# Minibinder design against a phospholipase D-like domain

The target is a phospholipase D-like domain-containing protein from Actinomycetota, and the sequence may cover only one domain.

Target sequence: MKSRSLRTSALSSHEELADALQGLFVAELLDPSSPIWIVTPWISDVVVIDNRSGLFTGLLPDLPRHPIRLIEVLASLLQRGGAVVIACRPDDHNRSFVDQLQNRASADGESHHRLSCRYASELHEKGILSGNVLVSGSMNLTYNGIRRLEESIVITNDADSVARTRHAYEDRWGVA

Starting binder: GPRVRIYTFDDPDRAHDFLDRVAEHARNPRLREGAARSAAELERGMTLFGFATDDVLLLPFETSKGEIRIVITLGPNAD

Folding the sequences together gives this model.
Amino acid sequence: MKSRSLRTSALSSHEELADALQGLFVAELLDPSSPIWIVTPWISDVVVIDNRSGLFTGLLPDLPRHPIRLIEVLASLLQRGGAVVIACRPDDHNRSFVDQLQNRASADGESHHRLSCRYASELHEKGILSGNVLVSGSMNLTYNGIRRLEESIVITNDADSVARTRHAYEDRWGVA
Amino acid sequence: GPRVRIYTFDDPDRAHDFLDRVAEHARNPRLREGAARSAAELERGMTLFGFATDDVLLLPFETSKGEIRIVITLGPNAD
Repeated sequence: MKSRSLRTSALSSHEELADALQGLFVAELLDPSSPIWIVTPWISDVVVIDNRSGLFTGLLPDLPRHPIRLIEVLASLLQRGGAVVIACRPDDHNRSFVDQLQNRASADGESHHRLSCRYASELHEKGILSGNVLVSGSMNLTYNGIRRLEESIVITNDADSVARTRHAYEDRWGVA
Repeated sequence: GPRVRIYTFDDPDRAHDFLDRVAEHARNPRLREGAARSAAELERGMTLFGFATDDVLLLPFETSKGEIRIVITLGPNAD
């Protein structure tokens, strides 16, 4: 499979990125990888699945009919037996995100054991690895990175790229 | 409620043929558009994207077993 590059300097390009991220997270919920890797200097509780129409509820009955934010998506993934690794900078913004997610996961009992959060003050890498799909490039996982800023993003399922990135993530951020 | 169909293929050529048939024959014009885009992406070997409107979801993805799964959801008022 080949890579797709996106430049988000136009409205339709931001819509394509948002649609790709929605598809990535829905696919992860349907078939959890162990784990999904989220490596980003900045992370926010942004909407990633727009379920206002209810179309996703037929597929994932637990999803409510409103825009669904990243913390709820990741908490649902953990409840479904998936695993999540987050690597980000230790700023108060990111700590607040991580604390909220950890609180949600702890309330569900066993699911918090599959959540791993790592802080690195020098983090410059940006990537989401979900199953065989890697999203990489200049985008932070924030409203501005998805919706506003001009970004250069690569989405790929190239086996060598995915394997090398998974190995690098496991070496730097993994728990085994 | 929404009508859901899930199709699973272990052969990308069969998944492509299925998407071509949906693009040719589906009554819903948004589903035809999404299927045509997904067929073209699959033919080029690119990562498949989801396609969602107010009343249609088409979501192809690769499972952990290497299968191609295609989810089609139609809203209650869609063809």

All structures and binding effects here are computational predictions, with no experimental measurements behind them.

## The binder's sheet and adjoining loops

Round 1 tries D54E/D55A/F61Q/T63S. Binder F61, on strand 3, packs against target A27 and L30. The two loop aspartates graze target L55, and T63 grazes target D31 and N132. With this variant, binding is expected to fall far below the starting design, and no reliable complex emerges. Putting a polar glutamine on a hydrophobic patch is a plausible cause, though it is not tested alone.

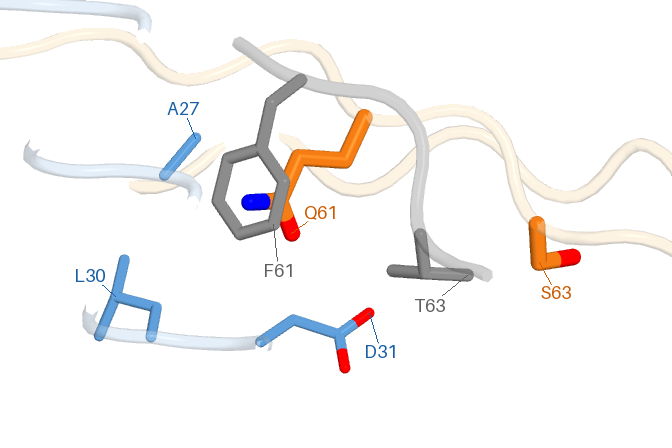
F61Q and T63S near target A27, L30 and D31, with old side chains in gray, new ones in orange and target residues in blue. Throughout, dashed lines are the polar contacts of just the one model drawn; some don't hold up in repeat predictions, and the text doesn't count them.

Round 2 makes two loop substitutions, G45Y/D54Y. Binder G45 lightly touches target K2 and N157, and D54 lightly touches target S53 and L55. The pair is predicted to impair binding, and its placement is uncertain. Either tyrosine may be too bulky, or the loop may need glycine's flexibility.

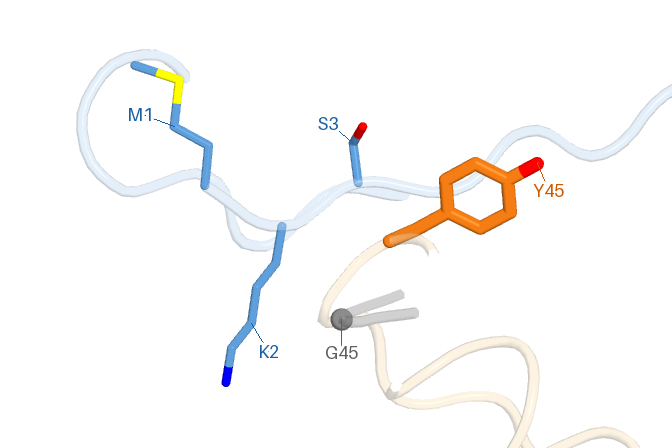
G45Y beside target M1, K2 and S3.

Round 3 tests F49V on strand 2, where the phenylalanine lies against target R4, A20 and I155. Predicted affinity holds steady, and the substitution is not kept. Valine retains only the contact with target A20, suggesting that the ring contributes little. Binder R44 also moves away from the like-charged target R4, which might offset some lost packing.

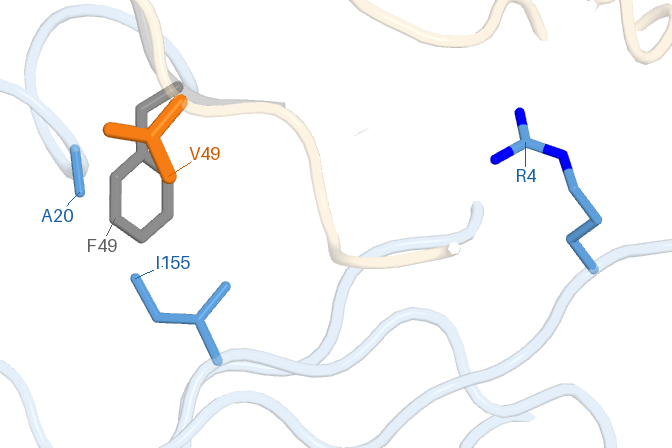
F49V with target R4, A20 and I155.

Round 4 changes the next residue with G50L. The glycine has no consistent contact with the target. Binding is expected to increase greatly, and this becomes the running best. Leucine packs against target Q22, G23 and F56, probably filling space that glycine left empty, and it also suits a strand better. Nearby, binder T47 gains a hydrogen bond to target N157 and L48 settles against target G23. Binder F49 leaves target R4 and A20, and the like-charge pairing of binder R44 disappears.

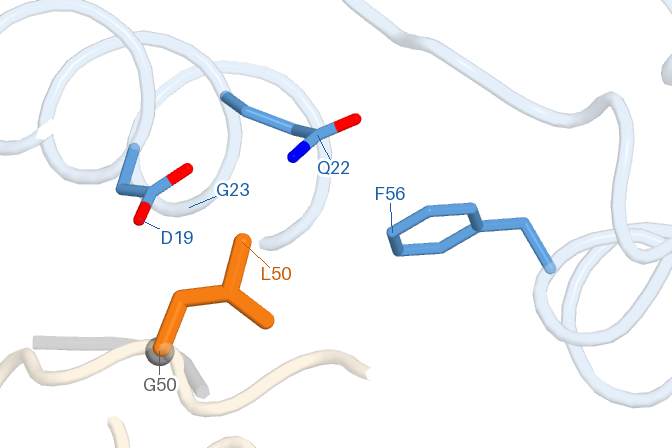
G50L among target D19, Q22, G23 and F56.

Round 5 introduces M46K in a loop, where methionine rests on target S3 and I155. The substitution is predicted to impair binding severely. Lysine only brushes target S9 and I155, and binder E62 loses its hydrogen bond to target N132. A positive charge is probably a poor replacement for nonpolar packing so close to target K2 and R4.

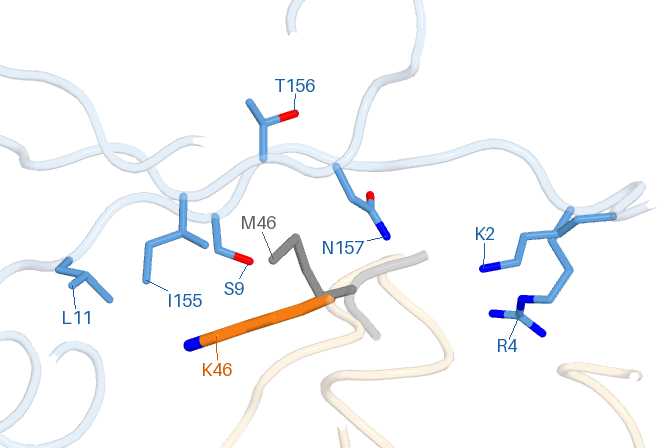
M46K with nearby target residues including K2, R4, S9 and I155.

## Around target V26, L55 and L59

Round 6 combines L59R/V71F. Binder L59, on strand 3, packs against target V26, while binder V71, on strand 4, meets target L59. Predicted affinity declines steeply, and the binder has no dependable position on the target. A buried charge and an oversized ring could each disrupt this hydrophobic surface.

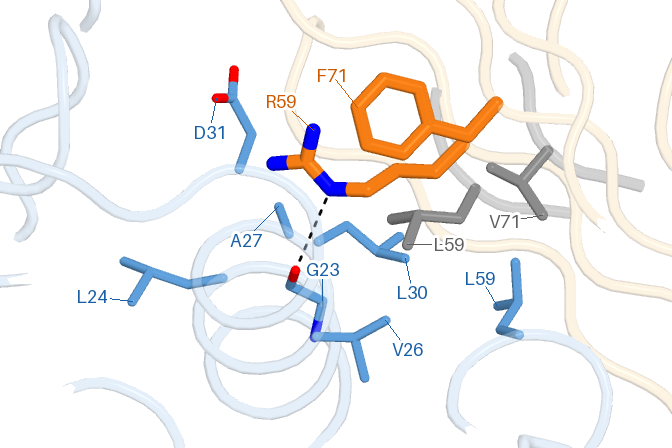
L59R and V71F near target G23, V26, A27 and L59.

Round 7 tries L57I/T73V on the same two strands. Binder L57 contacts target L55 and F56, and T73 contacts target L55. Binding is expected to increase, and both substitutions enter the running best. The new residues keep the same partners, and binder P2 now packs on target L55 too. Valine replaces threonine's hydroxyl with a methyl, which should suit a leucine neighbor, and isoleucine favors strands. Their separate contributions are unknown.

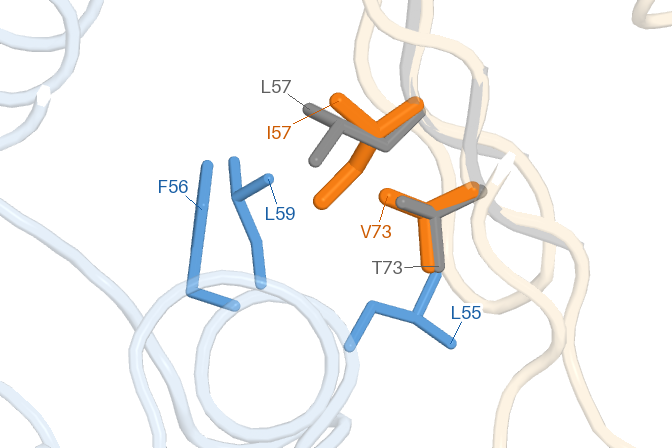
L57I and T73V against target L55, F56 and L59.

Round 8 applies V4Y/L48T/T53L/V73F. Binder V4 packs on target G58 and L59, and L48 on target G23, L24 and V133. Binder V73 rests on target L55, which T53 only skims. The set is predicted to weaken binding greatly, and it yields no credible complex. Two valines become bulky aromatics while a well-packed leucine becomes smaller and polar, so several explanations are possible.

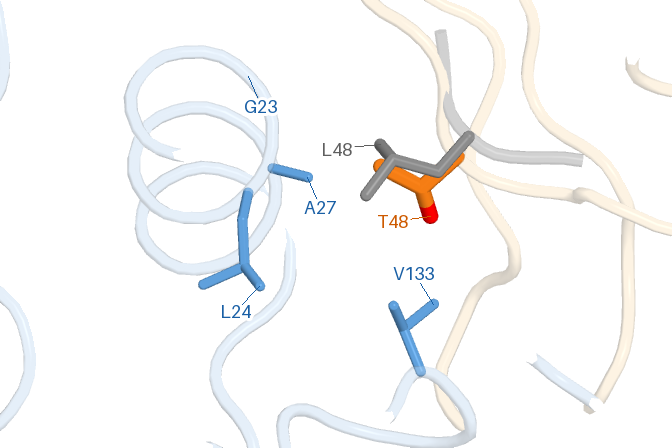
L48T with target G23, L24, A27 and V133.

## Near the target's N-terminus and first long helix

Round 9 tests P12D in the binder's first helix, where proline makes no lasting target contact. Predicted affinity stays about the same, so the running best is unchanged. The binder shifts, D12 grazes target K2 and S3, and binder E62 forms a salt bridge with target R4. That added charge pairing apparently brings no net benefit.

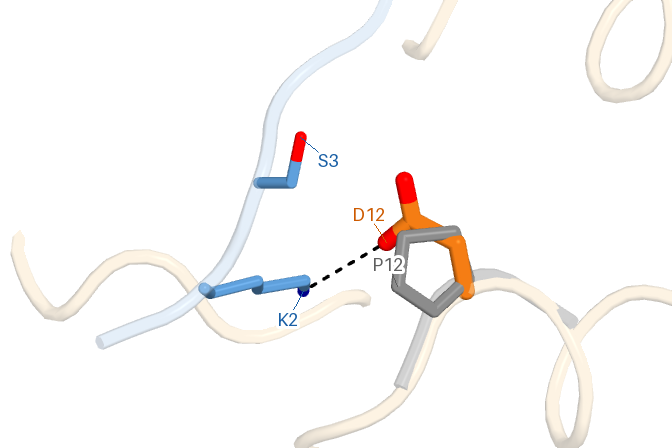
P12D near target K2 and S3.

Round 10 makes M46Y/L48M/L50F/E62D. Binder M46 packs on target S3 and R4, L48 on target G23, L24 and V133, and L50 on target Q22, G23 and F56. The backbone of binder E62 hydrogen-bonds to target N132. Binding is expected to drop sharply.

Some contacts are gained: F50 also reaches target D19, and D62 adds a hydrogen bond to target N157. However, Y46 trades target S3 for I155, and M48 keeps only target L24. Poorer packing at position 48 may contribute, but the contacts do not clearly explain so large a loss.

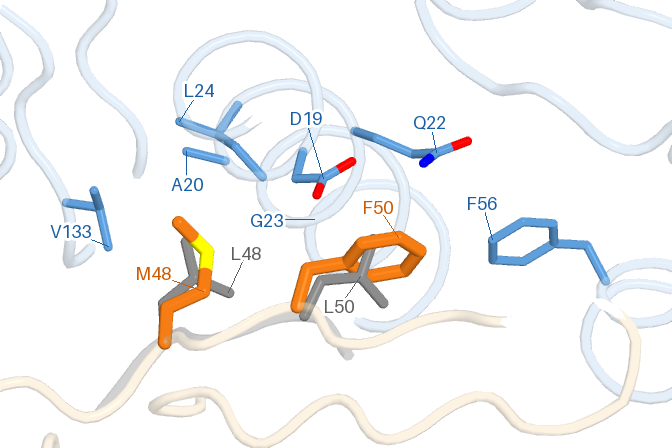
L50F and L48M among target D19, Q22, G23, L24, F56 and V133.

Round 11 pairs F61H/I68L. Binder F61 covers target A27 and L30, while I68, on strand 4, has no regular target partner. The pair is predicted to impair binding. Histidine keeps target A27 but loses L30, and L68 remains out of contact. The smaller, more polar ring is the likelier cause, although it is not isolated.

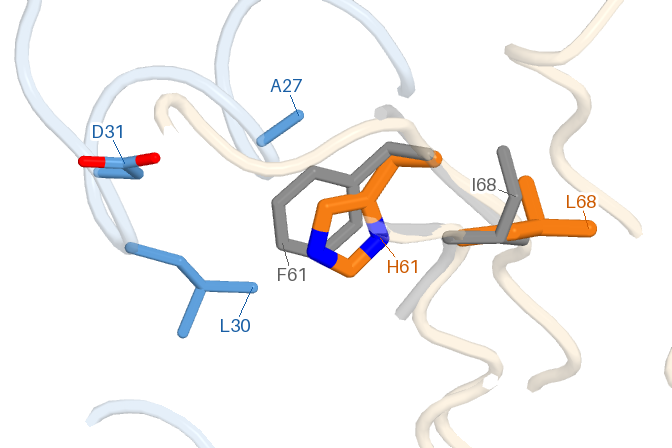
F61H and I68L with target A27, L30 and D31.

Round 12 tries T53Y, replacing a loop threonine that just touches target L55. Predicted affinity declines. Tyrosine brushes target D19 instead, so its extra bulk seems to find nowhere to pack. These faint contacts say little else about the loss.

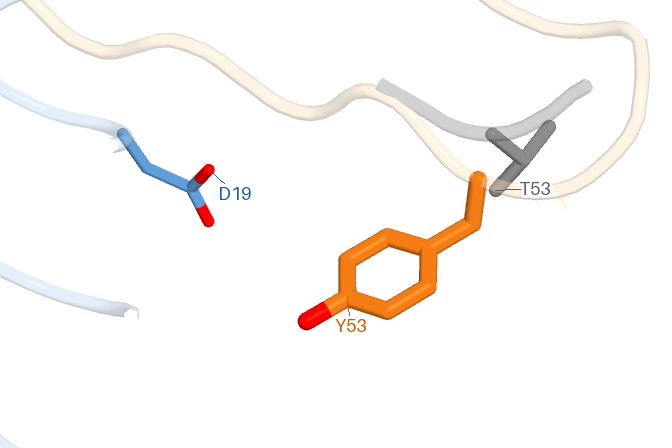
T53Y near target D19.

## Around target N132

Round 13 applies M46L/D55M/E62H/V73F. Binder M46 lies on target S3 and R4, and the E62 backbone bonds to target N132. Binder V73 packs on target L55, which D55 grazes. Binding is expected to decrease greatly, with no trustworthy bound arrangement. V73F also appears in round 8, making crowding at target L55 a suspect, but both rounds include other substitutions.

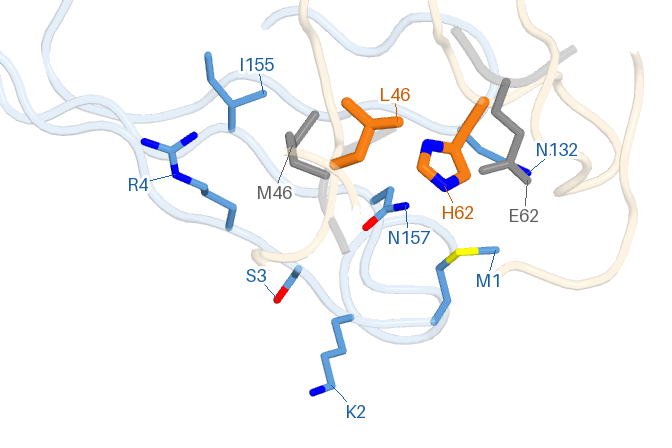
M46L and E62H near target S3, R4, N132, I155 and N157.

Round 14 combines P12D/P60M/E62Q/I68L. Of the original residues, only binder E62 has a steady target contact, its backbone hydrogen bond to N132. The combination is predicted to improve binding, and all four substitutions join the running best. Q62 keeps that bond and the others make no consistent contact, so the contacts do not explain the gain. Removing a proline from strand 3 might steady the sheet, or removing a charge might help. P12D alone makes no clear difference in round 9.

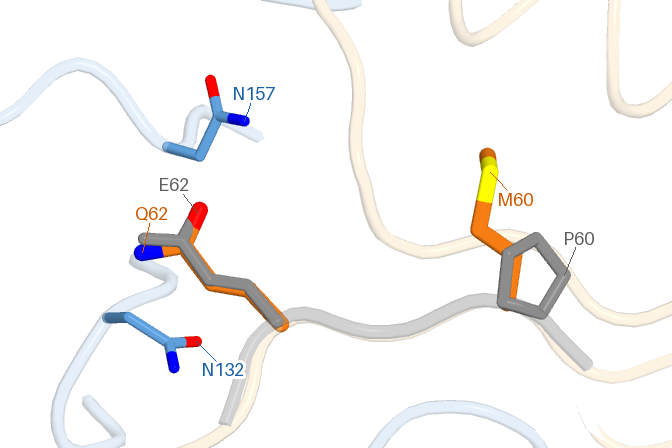
E62Q and P60M with target N132 and N157.

## The patch around target L55 and its edges

Round 15 tests V71A, shortening a strand 4 valine that packs on target L59. Predicted affinity holds level, and valine stays. Alanine still touches target L59, and binder I6 and V73 now reach it too, perhaps making up for the smaller side chain.

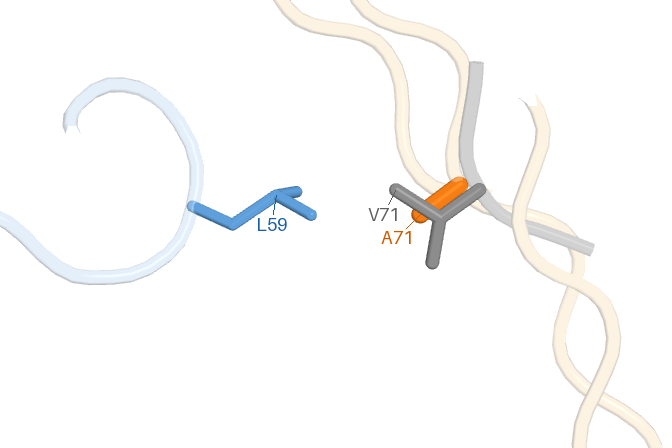
V71A beside target L59.

Round 16 makes D20A/I57F. Binder D20, in the first helix, has no stable target contact, whereas I57 packs on target L55 and F56. Binding is expected to fall far below the running best. A20 stays off the interface, and F57 trades target L55 for L59. Binder L59 gains target A27, but P2 loses target L55 and L50 loses target F56. The ring probably displaces its neighbors, though an effect of D20A on the fold cannot be excluded.

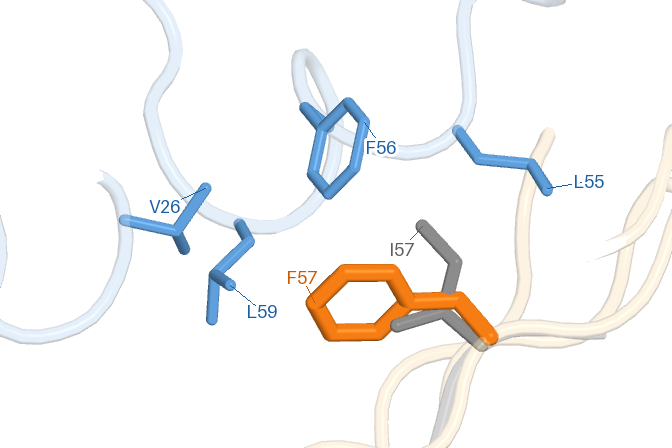
I57F among target V26, L55, F56 and L59.

Round 17 tries E41I/G75F. Binder E41, in the second helix, packs against target R4 and forms a salt bridge with it, while the loop residue G75 skims target L55. The pair is predicted to impair binding heavily, leaving the complex poorly defined. Isoleucine cannot form the salt bridge, and phenylalanine may crowd the loop. Either could be responsible.

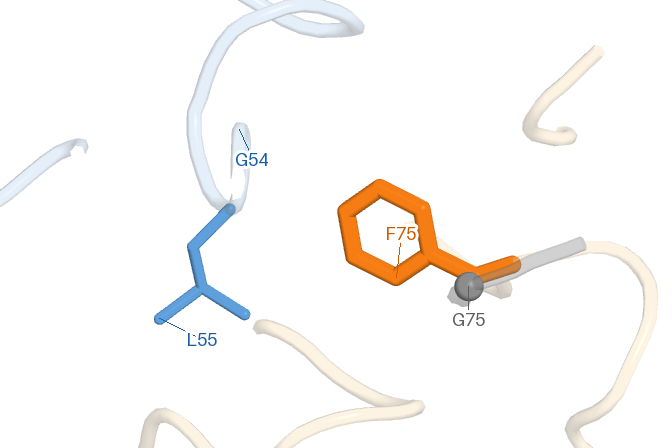
G75F next to target G54 and L55.

Round 18 applies P2F/E41L/F61L/S64A. Binder P2 packs on target L55 and G58, E41 pairs with target R4, and F61 rests on target A27 and L30. Binder S64 hydrogen-bonds to target D31 through backbone and side chain. Predicted affinity declines sharply, and no convincing complex forms. The set removes a charge, a hydroxyl and a ring from established contacts while adding bulk at position 2, so no single cause can be assigned.

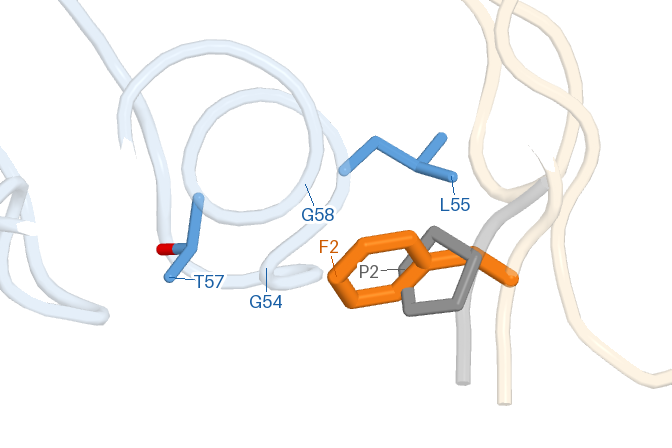
P2F near target G54, L55, T57 and G58.

## The full interface

The best design overall comes from round 14 and carries P12D/G50L/L57I/P60M/E62Q/I68L/T73V. It is predicted to bind far better than the starting design, with a confidently modelled interface.

Final binder: GPRVRIYTFDDDDRAHDFLDRVAEHARNPRLREGAARSAAELERGMTLFLFATDDVILLMFQTSKGELRIVIVLGPNAD

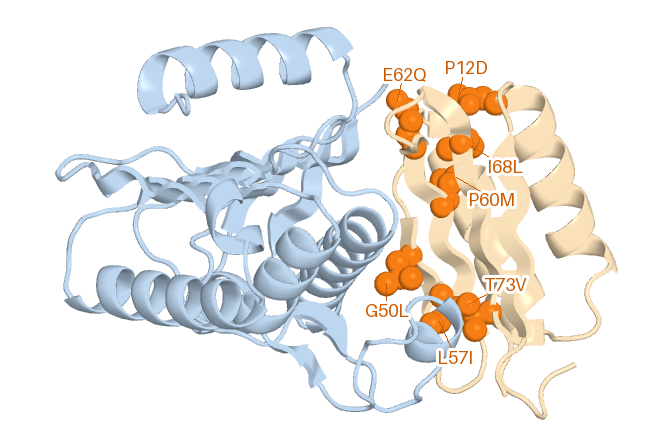
The final complex, with the target in pale blue, the binder in pale orange and side chains that differ from the start as orange spheres.

The predictions favor a sheet of closely fitting hydrophobic side chains laid across the target's helices. The clearest preference is for leucine over glycine at binder position 50, against target Q22, G23 and F56. Medium aliphatic residues suit the surrounding surface: binder L48 on target L24 and V133, binder L59 on target G23 and V26, and binder I57 and V73 on target L55. Binder P2 and V4 cover target G58, and F61 supplies a nonpolar ring for target A27 and L30. Smaller residues appear tolerated at binder positions 49 and 71.

At the edges, the favored design keeps binder M46 against target S3, I155 and T156, and an acidic E41 opposite target R4. Binder S64 hydrogen-bonds to target D31, T47 and the G45 backbone to target N157, and the Q62 backbone to target N132.

The predictions disfavor lysine at binder position 46 and tyrosine at 53. With less certainty, since these substitutions come in combinations, they also argue against polar or charged residues at 48, 59 and 61, loss of the acid at 41, and aromatic bulk around target L55 and L59.